# Reading an antibody interface on a DUF2249 protein

The target is a DUF2249 domain-containing protein from Alphaproteobacteria: MSSEVPGSSWQDADGLHVDTRGLHPPDPMVAILWHIGRPGQFGPITAYFDRNPIFLLPELEELGWRYEYAMCEPDGVRLILRAAT

The starting binder is an antibody Fv: VH: EVQLVESGGGLVQPGGSLRLSCAASGFTLGYFSTNWVRQAPGKGLEWVGEIKHIFRSNTTHYAESVKGRFTISRDDSKNSLYLQMNSLKTEDTAVYYCARDDRGYSPSEDGDEDFDPWGQGTTVTVSS VL: DIVMTQTPLSLSVTPGQPASISCKSSQSLLNKYGITFLNWVLQKPGQSPQRLIYEASYRDSGVPDRFSGSGSGTDFTLKISRVEAEDVGVYYCMQSLKLLTFGQGTKLEIK

This is the structural model for those sequences.
């Protein structure tokens, strides 16, 4: 059984960080959806992207997750993801 | 290279059963929603059903005309999609296609790698 | 279900002349994130369908630039600026916002 997921991740005082920068589609989306699907994962998750992940946003909504932008620049986007109450 | 190949079509009598396969190569099938679409002779395209990607719990949906008779499944170890067709009727006669849905990511920067592929189709004939 | 209505249902065009196909949906295909779920698909004689245009206006790889898509909301247009013999076939609009539905198809012929 494989538990490998694209990208890299780490934990710190702010919670889980998932870095998808440098990945090609569909891997940025696969990485995020894999992590939010883990048992007991409710966020916060800081997610790092090369560009605004507009196709991810409706998937988050369908799965009951909220997002907010921590950074949204031409050269990078950072989202904070939390499971909805 | 992204490719979908359908197989399993054939001639079957009304009331019979048939199982179609759709084998994927060049991508992981379970990361995408996938559809079955059919085309009766001389007619337009008609949606048959879908299976959602693994992150939507592999939920399936069916056209009303096939609900209760057709079942879609996916075997991730074989990177393959299946359409089980039971209680076949003459109006099920068609070429059956599988098609990948790209709704799961943005292809806007590079459209050629994000092409939403269709297979070549497999023919089902339901005739007494 | 979202109903897709194509006009015309057939077209006969002199080579080198433009062609235009209209598609209307029974509800908006634009979601709140700015994505328009409208595709154009061509089925050439004896072949499987192939996607030409996605998100209303983006050409797939290998599609000549004489093909262009436009529109938003409920009204969409596919244009071919100069029709060539290889363009014959049946063109379908297709929505993927909800469960897939297709227009009736437009048969393009060369006269």
């Amino acid at each position: 059984m494989s538990s490998e997921v694209p990208g890299s991740s780490w934990q710190d005082a702010d919670g889980l960080h998932v870095d998808t920068r440098g990945l090609h589609p569909p891997d940025p989306m696969v990485a995020i959806l894999w992590h939010i699907g883990r048992p007991g994962q409710f966020g916060p998750i800081t997610a790092y992207f090369d560009r605004n992940p507009i196709f991810l946003l409706p998937e988050l909504e369908e799965l009951g997750w909220r997002y907010e932008y921590a950074m949204c620049e031409p050269d990078g986007v950072r989202l904070i993801l939390r499971a909805a109450t | 290279e992204v490719q979908l190949v359908e197989s399993g079509g054939g001639l079957v009598q009304p009331g019979g059963s048939l199982r179609l396969s759709c084998a994927a190569s060049g991508f992981t099938l379970g990361y995408f929603s996938t559809n079955w679409v059919r085309q009766a002779p001389g007619k337009g395209l008609e949606w048959v059903g879908e299976i959602k990607h693994i992150f939507r719990s592999n939920t399936t949906h069916y056209a009303e005309s096939v609900k209760g008779r057709f079942t879609i499944s996916r075997d991730d170890s074989k990177n393959s999609l299946y359409l089980q067709m039971n209680s076949l009727k003459t109006e099920d006669t068609a070429v059956y296609y599988c098609a990948r849905d790209d709704r799961g990511y943005s292809p806007s920067e590079d459209g050629d790698e994000d092409f939403d592929p269709w297979g070549q189709g497999t023919t089902v004939t339901v005739s007494s | 279900d979202i109903v897709m209505t194509q006009t015309p249902l057939s077209l006969s065009v002199t080579p080198g002349q433009p062609a235009s196909i209209s598609c209307k949906s029974s509800q908006s295909l634009l979601n709140k994130y700015g994505i328009t779920f409208l595709n154009w698909v061509l089925q050439k004689p004896g072949q499987s369908p192939q996607r030409l245009i996605y998100e209303a206006s983006y050409r797939d790889s290998g599609v000549p630039d004489r093909f262009s898509g436009s529109g938003s909301g409920t009204d969409f247009t596919l244009k071919i600026s100069r029709v060539e013999a290889e363009d014959v076939g049946v063109y379908y609009c297709m929505q993927s916002l909800k469960l897939l539905t297709f227009g009736q198809g437009t048969k393009l012929e060369i006269k």

Every structure and binding effect described here comes from computation, not measurement. Binder residues carry H: for the heavy chain or L: for the light chain, target residues have no prefix, and numbering is sequential along each chain.

The site is largely helical. On one nonpolar stretch of the target, H:Y105 lies against P25 and P26, H:F32 against P26, H:Y31 against V30, and H:F55 against V30, L33 and W34. The light chain covers another, formed by target I54, F55, L57, P58 and Y67. Charged residues complete the site: E59 pairs with H:H53 and H:R56, E61 with L:K32 and L:Y33, and R51 with H:E109.

Each trial modifies the reference, meaning the best design so far, and is judged against it. The starting binder is the first reference.

## 1. H:G104V and H:S106V

With H:G104V and H:S106V in CDR-H3, the design comes out far behind in the prediction. The original small residues only graze the target, H:G104 at M29 and F55, and H:S106 at P25 and F55. The variant has no reliable modelled pose. Valine branches close to the backbone and may distort the loop, but neither change is tested alone.

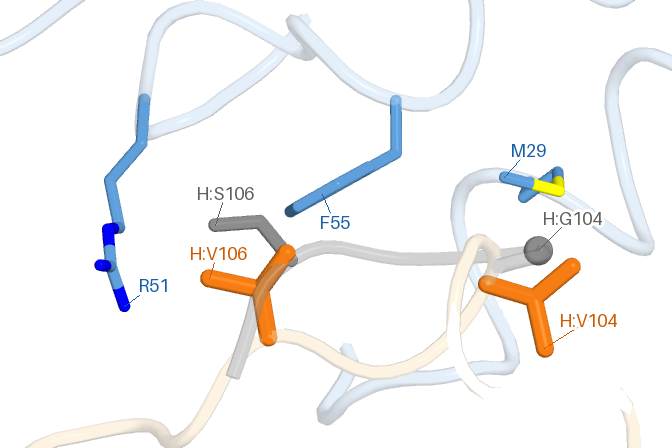
H:G104V and H:S106V near target M29, R51 and F55, with old side chains gray, new ones orange and target residues blue. These views use one predicted model apiece and draw its polar contacts as dashes; only those that persist from model to model count as bonds in the text.

## 2. L:Y33M

L:Y33M, in CDR-L1, falls far behind in the prediction. The tyrosine rests on target L57, P58 and Y67 while hydrogen-bonding to E61. Methionine is nonpolar but has neither ring nor hydroxyl. Their loss is the likely cause, although the variant cannot be placed on the target with confidence.

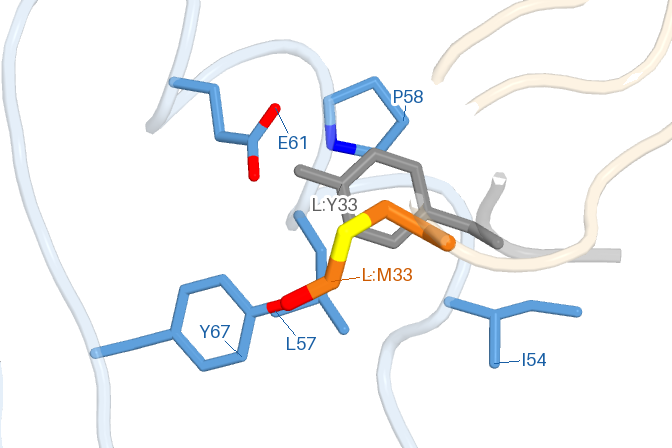
L:Y33M beside target I54, L57, P58, E61 and Y67.

## 3. H:F55S and H:D114T

Pairing H:F55S in CDR-H2 with H:D114T in CDR-H3 puts the design far behind. H:F55 covers the hydrophobic patch of V30, L33 and W34, whereas H:D114 has no lasting contact. A small, polar serine would probably leave that patch uncovered, but no dependable pose emerges to separate the two effects.

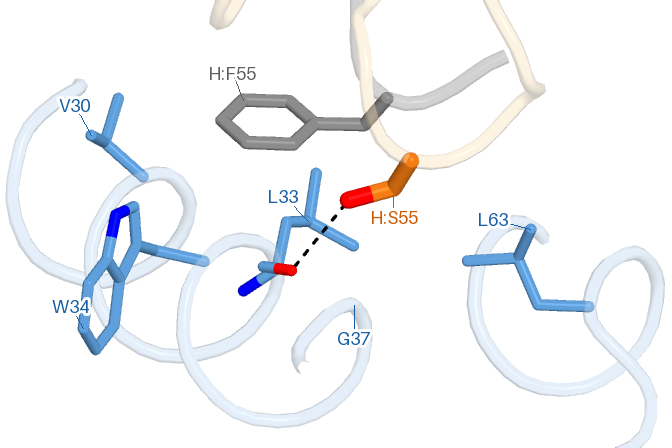
H:F55S with target V30, L33, W34, G37 and L63.

## 4. H:Y31I and H:D114M

The prediction places H:Y31I with H:D114M far behind the reference. In CDR-H1, H:Y31 leans on V30. Isoleucine may fit there poorly, or H:D114 may support its loop without steadily touching the target. The modelled complex is too uncertain to decide.

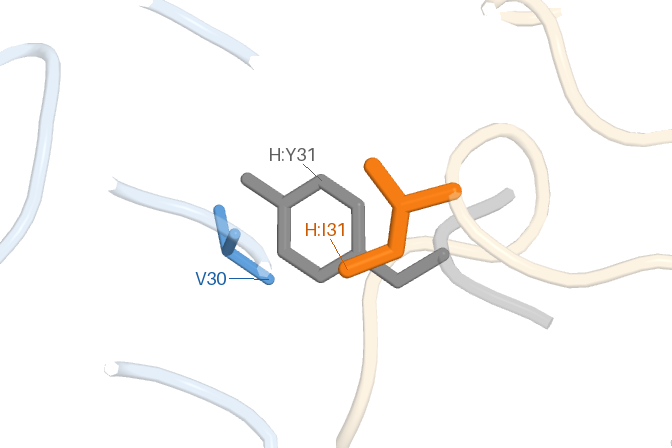
H:Y31I next to target V30.

## 5. H:P107Q

H:P107Q, in CDR-H3, comes out ahead in the prediction and joins the reference. The proline has no stable contact, while glutamine lies against target F55. Its longer reach plausibly adds packing, and removing the proline ring may also let the backbone adjust.

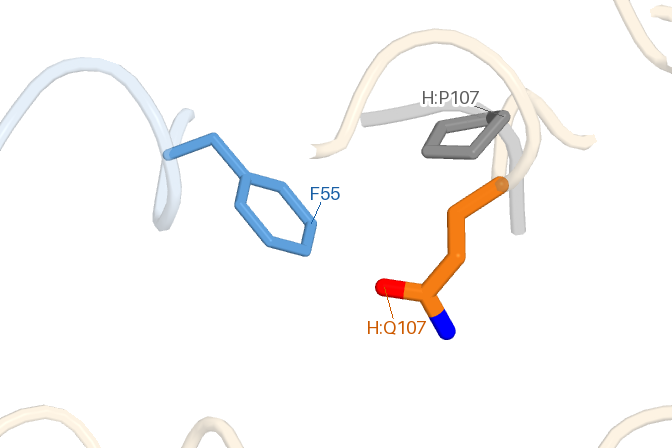
H:P107Q beside target F55.

## 6. H:F32L and H:F55Y

Together, H:F32L and H:F55Y land far behind. In the reference, H:F32 of CDR-H1 sits on P26, and H:F55 on V30, L33 and W34. Leucine gives up an aromatic face, often a good partner for proline, and tyrosine brings a hydroxyl to a nonpolar patch. Either could hurt, and there is no trustworthy pose to consult.

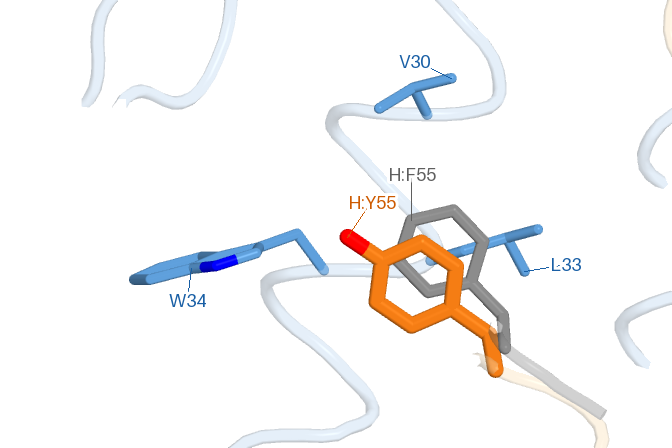
H:F55Y near target V30, L33 and W34.

## 7. H:F55W and L:Y33R

The design carrying H:F55W and L:Y33R comes out far behind in the prediction. Both changes replace well-seated rings, and the new contacts are unresolved. Tryptophan may be too bulky beside L33 and W34. Arginine could in principle pair with E61, but is probably a poor substitute against L57, P58 and Y67.

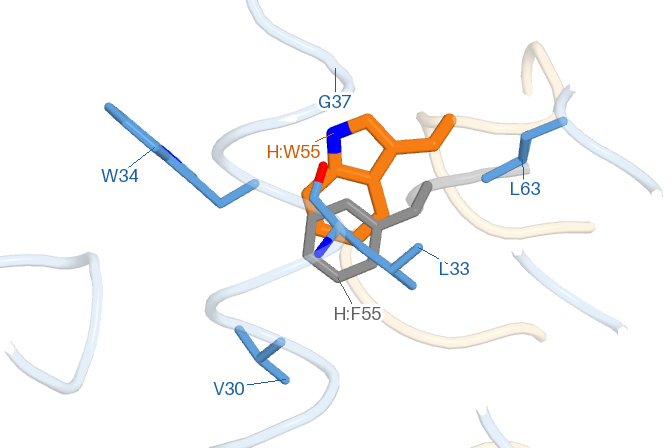
H:F55W among target V30, L33, W34, G37 and L63.

## 8. H:Y31W

H:Y31W finishes behind the reference in the prediction. Tryptophan keeps the contact with V30, but H:F55 loses its own contact there, and L:Y33 parts from Y67. The larger ring seems to shift the fit, a reminder to look beyond the changed residue.

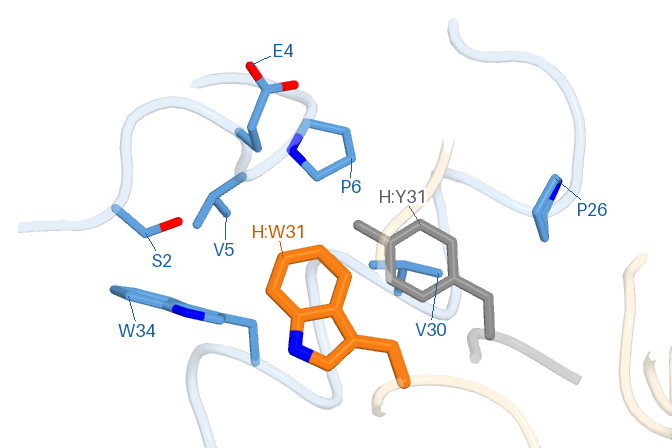
H:Y31W with target residues including P26, V30 and W34.

## 9. H:F55Y and L:K32N

Combining H:F55Y with L:K32N leaves the design far behind. L:K32, in CDR-L1, forms a salt bridge with E61 that neutral asparagine cannot reproduce, and H:F55 again gains a hydroxyl at its hydrophobic patch. No convincing pose is found, so each change's share is unknown.

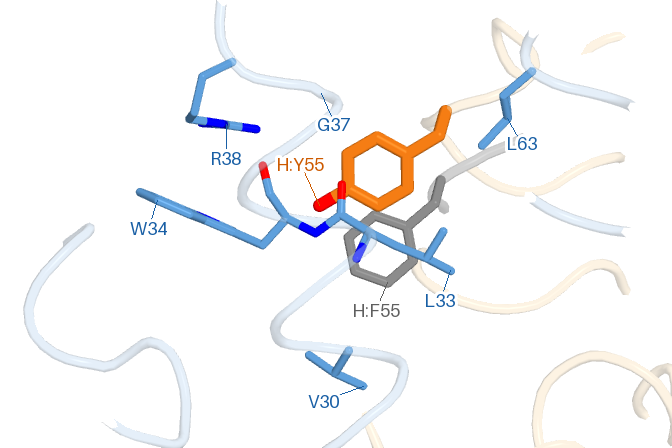
H:F55Y with target V30, L33, W34, G37, R38 and L63.

## 10. H:F55L and H:E113F

H:F55L with H:E113F comes out far behind in the prediction. H:E113, in CDR-H3, only brushes target H24. Leucine keeps H:55 hydrophobic but may cover V30, L33 and W34 less well than a flat ring. With a second change present and the pose uncertain, that reading is tentative.

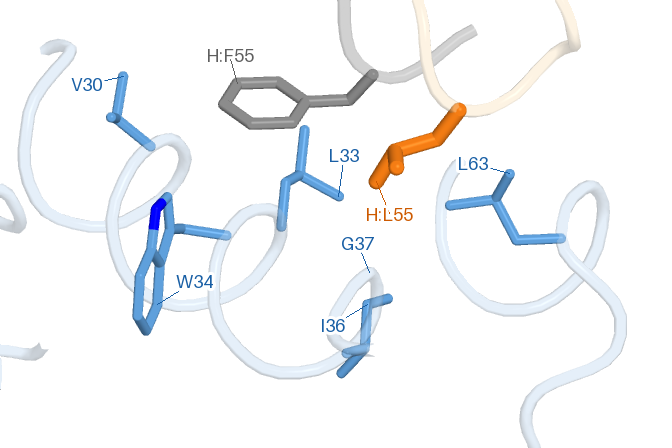
H:F55L near target V30, L33, W34, I36, G37 and L63.

## 11. H:F32Q and H:E113R

The prediction puts H:F32Q with H:E113R behind. Glutamine only skims P26, where phenylalanine sits snugly, and arginine loses the faint contact with target H24. Weaker packing on the proline is a plausible cause, though the charge reversal may contribute.

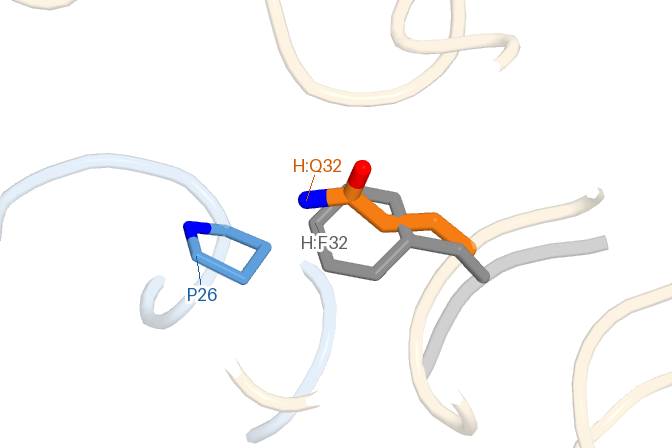
H:F32Q beside target P26.

## 12. H:S106L and H:S108P

H:S106L and H:S108P come out ahead in the prediction, and both are carried forward. H:S106 has no persistent contact in the reference. Leucine there nestles against P28, M29, F49 and P53, and its backbone hydrogen-bonds to the backbone of target I54 and F55. H:S108 touches P25, whereas the proline lies on I54 and F55.

Neighbours adjust too: H:Q107 moves from target F55 to R51, H:Y105 gains F55, and L:I35 gains P58. Leucine probably fills a hydrophobic hollow while proline steadies the loop, but the credit belongs to the pair.

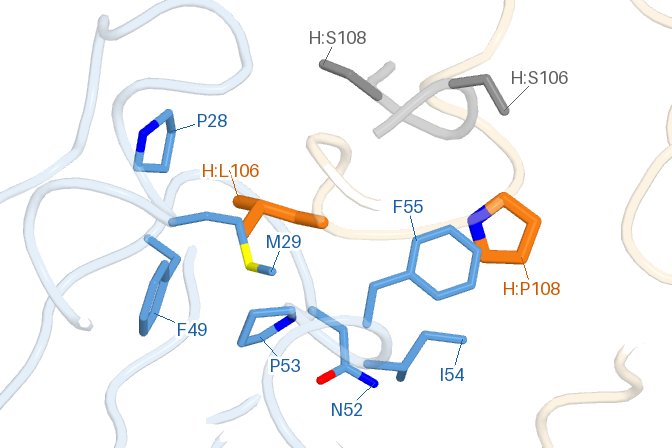
H:S106L and H:S108P, with the old binder overlaid on the new pose, near target P28, M29, F49, N52, P53, I54 and F55.

## 13. H:D110Y and L:E55V

With H:D110Y in CDR-H3 and L:E55V in CDR-L2, the design drops far behind. In the current reference H:D110 forms a salt bridge with R51, while the tyrosine finds no regular partner. Valine actually meets target F55 more fully than glutamate does. The lost charge pair is therefore the likelier cause, although it is not isolated.

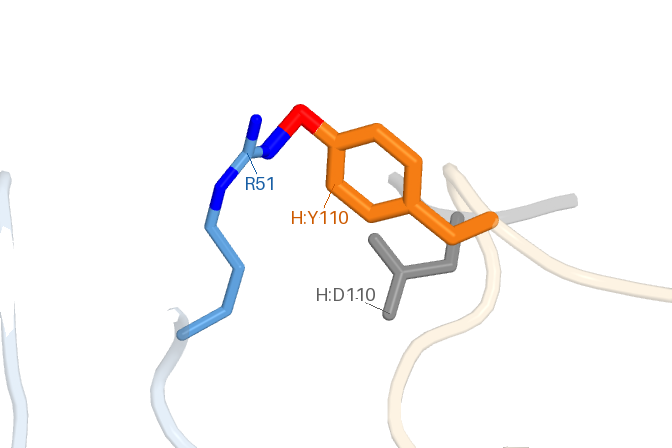
H:D110Y beside target R51.

## 14. H:G104L

H:G104L comes out behind in the prediction. Glycine lightly touches P25, P26 and M29, and leucine settles against P26 and M29, but H:R56 loses its contact with target L63. That loss may offset the local gain, though the contacts do not clearly explain the result.

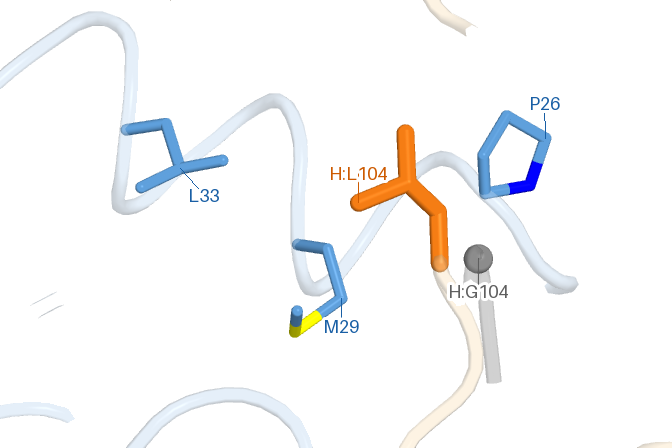
H:G104L near target P26, M29 and L33.

## 15. H:Q107A and L:Y33L

H:Q107A and L:Y33L together fall far behind in the prediction. Alanine retains the glutamine's contact with R51. Leucine at L:33 still reaches L57 and Y67, but loses P58 and E61, including the hydrogen bond. This points to the missing tyrosine, in agreement with trial 2, without clearing the alanine.

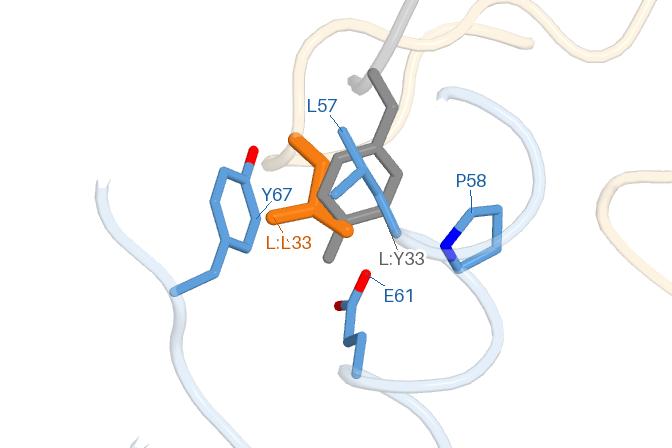
L:Y33L with target L57, P58, E61 and Y67.

## 16. H:G104L and H:Y105K

H:G104L combined with H:Y105K comes out ahead in the prediction and becomes the reference. Leucine again rests on P26 and M29, and lysine keeps the tyrosine's contacts with target P25 and F55. H:L106 gains R51 and H:D110 gains P25, while H:Q107 leaves R51 and L:I35 leaves P58.

Only H:Y105K separates this design from trial 14, so lysine helps when H:L104 is present. Its flexible chain may let the loop accommodate the leucine. Whether it would help alone is untested.

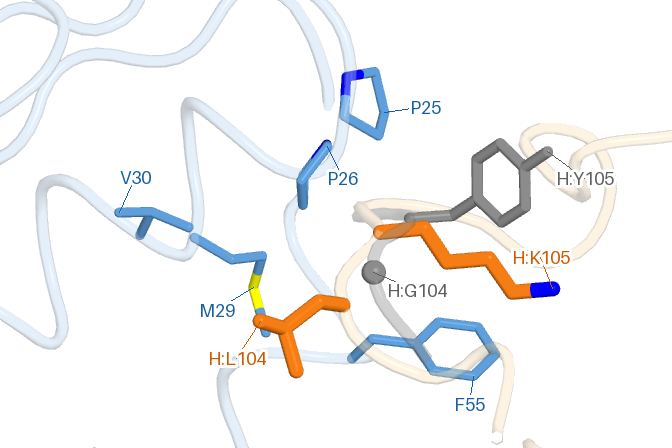
H:G104L and H:Y105K near target P25, P26, M29, V30 and F55.

## What the target wants from a binder

The best design overall comes from trial 16: VH: EVQLVESGGGLVQPGGSLRLSCAASGFTLGYFSTNWVRQAPGKGLEWVGEIKHIFRSNTTHYAESVKGRFTISRDDSKNSLYLQMNSLKTEDTAVYYCARDDRLKLQPEDGDEDFDPWGQGTTVTVSS VL: DIVMTQTPLSLSVTPGQPASISCKSSQSLLNKYGITFLNWVLQKPGQSPQRLIYEASYRDSGVPDRFSGSGSGTDFTLKISRVEAEDVGVYYCMQSLKLLTFGQGTKLEIK

It carries H:G104L, H:Y105K, H:S106L, H:P107Q and H:S108P, all in CDR-H3. It comes out far ahead of the start in the prediction, with moderate confidence in the modelled interface.

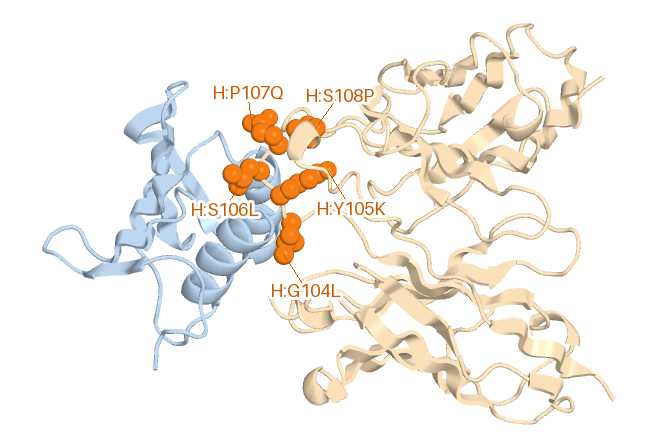
The whole final complex, with the target pale blue, the binder pale orange and side chains that differ from the start as orange spheres.

The predictions favor a CDR-H3 that lays nonpolar surface along the target. H:L106 meets P28, F49, R51 and P53 and bonds to the target backbone, while H:P108 covers I54 and F55. H:L104 is favored in the company of H:K105. Polar contacts accompany this packing: H:Q107 now hydrogen-bonds to the backbone of N52, and acidic H:D110 pairs with R51.

Around that loop, the predictions favor keeping the original aromatics: tyrosine at L:33 for its ring and its bond to E61, tyrosine at H:31 on V30, and phenylalanines at H:32 on P26 and H:55 on V30, L33 and W34. The case for the phenylalanines is less direct, since neither is changed alone. The target's acidic E59, E61 and E62 keep hydrogen-bonding or positive partners in H:H53, L:K32 and H:R56, respectively.

The predictions disfavor replacing those aromatics, even with larger rings, placing valines at both H:104 and H:106, and combinations that remove a salt bridge to R51 or E61. Extra contact at one residue is not enough by itself, because its value appears to depend on how the neighbours fit.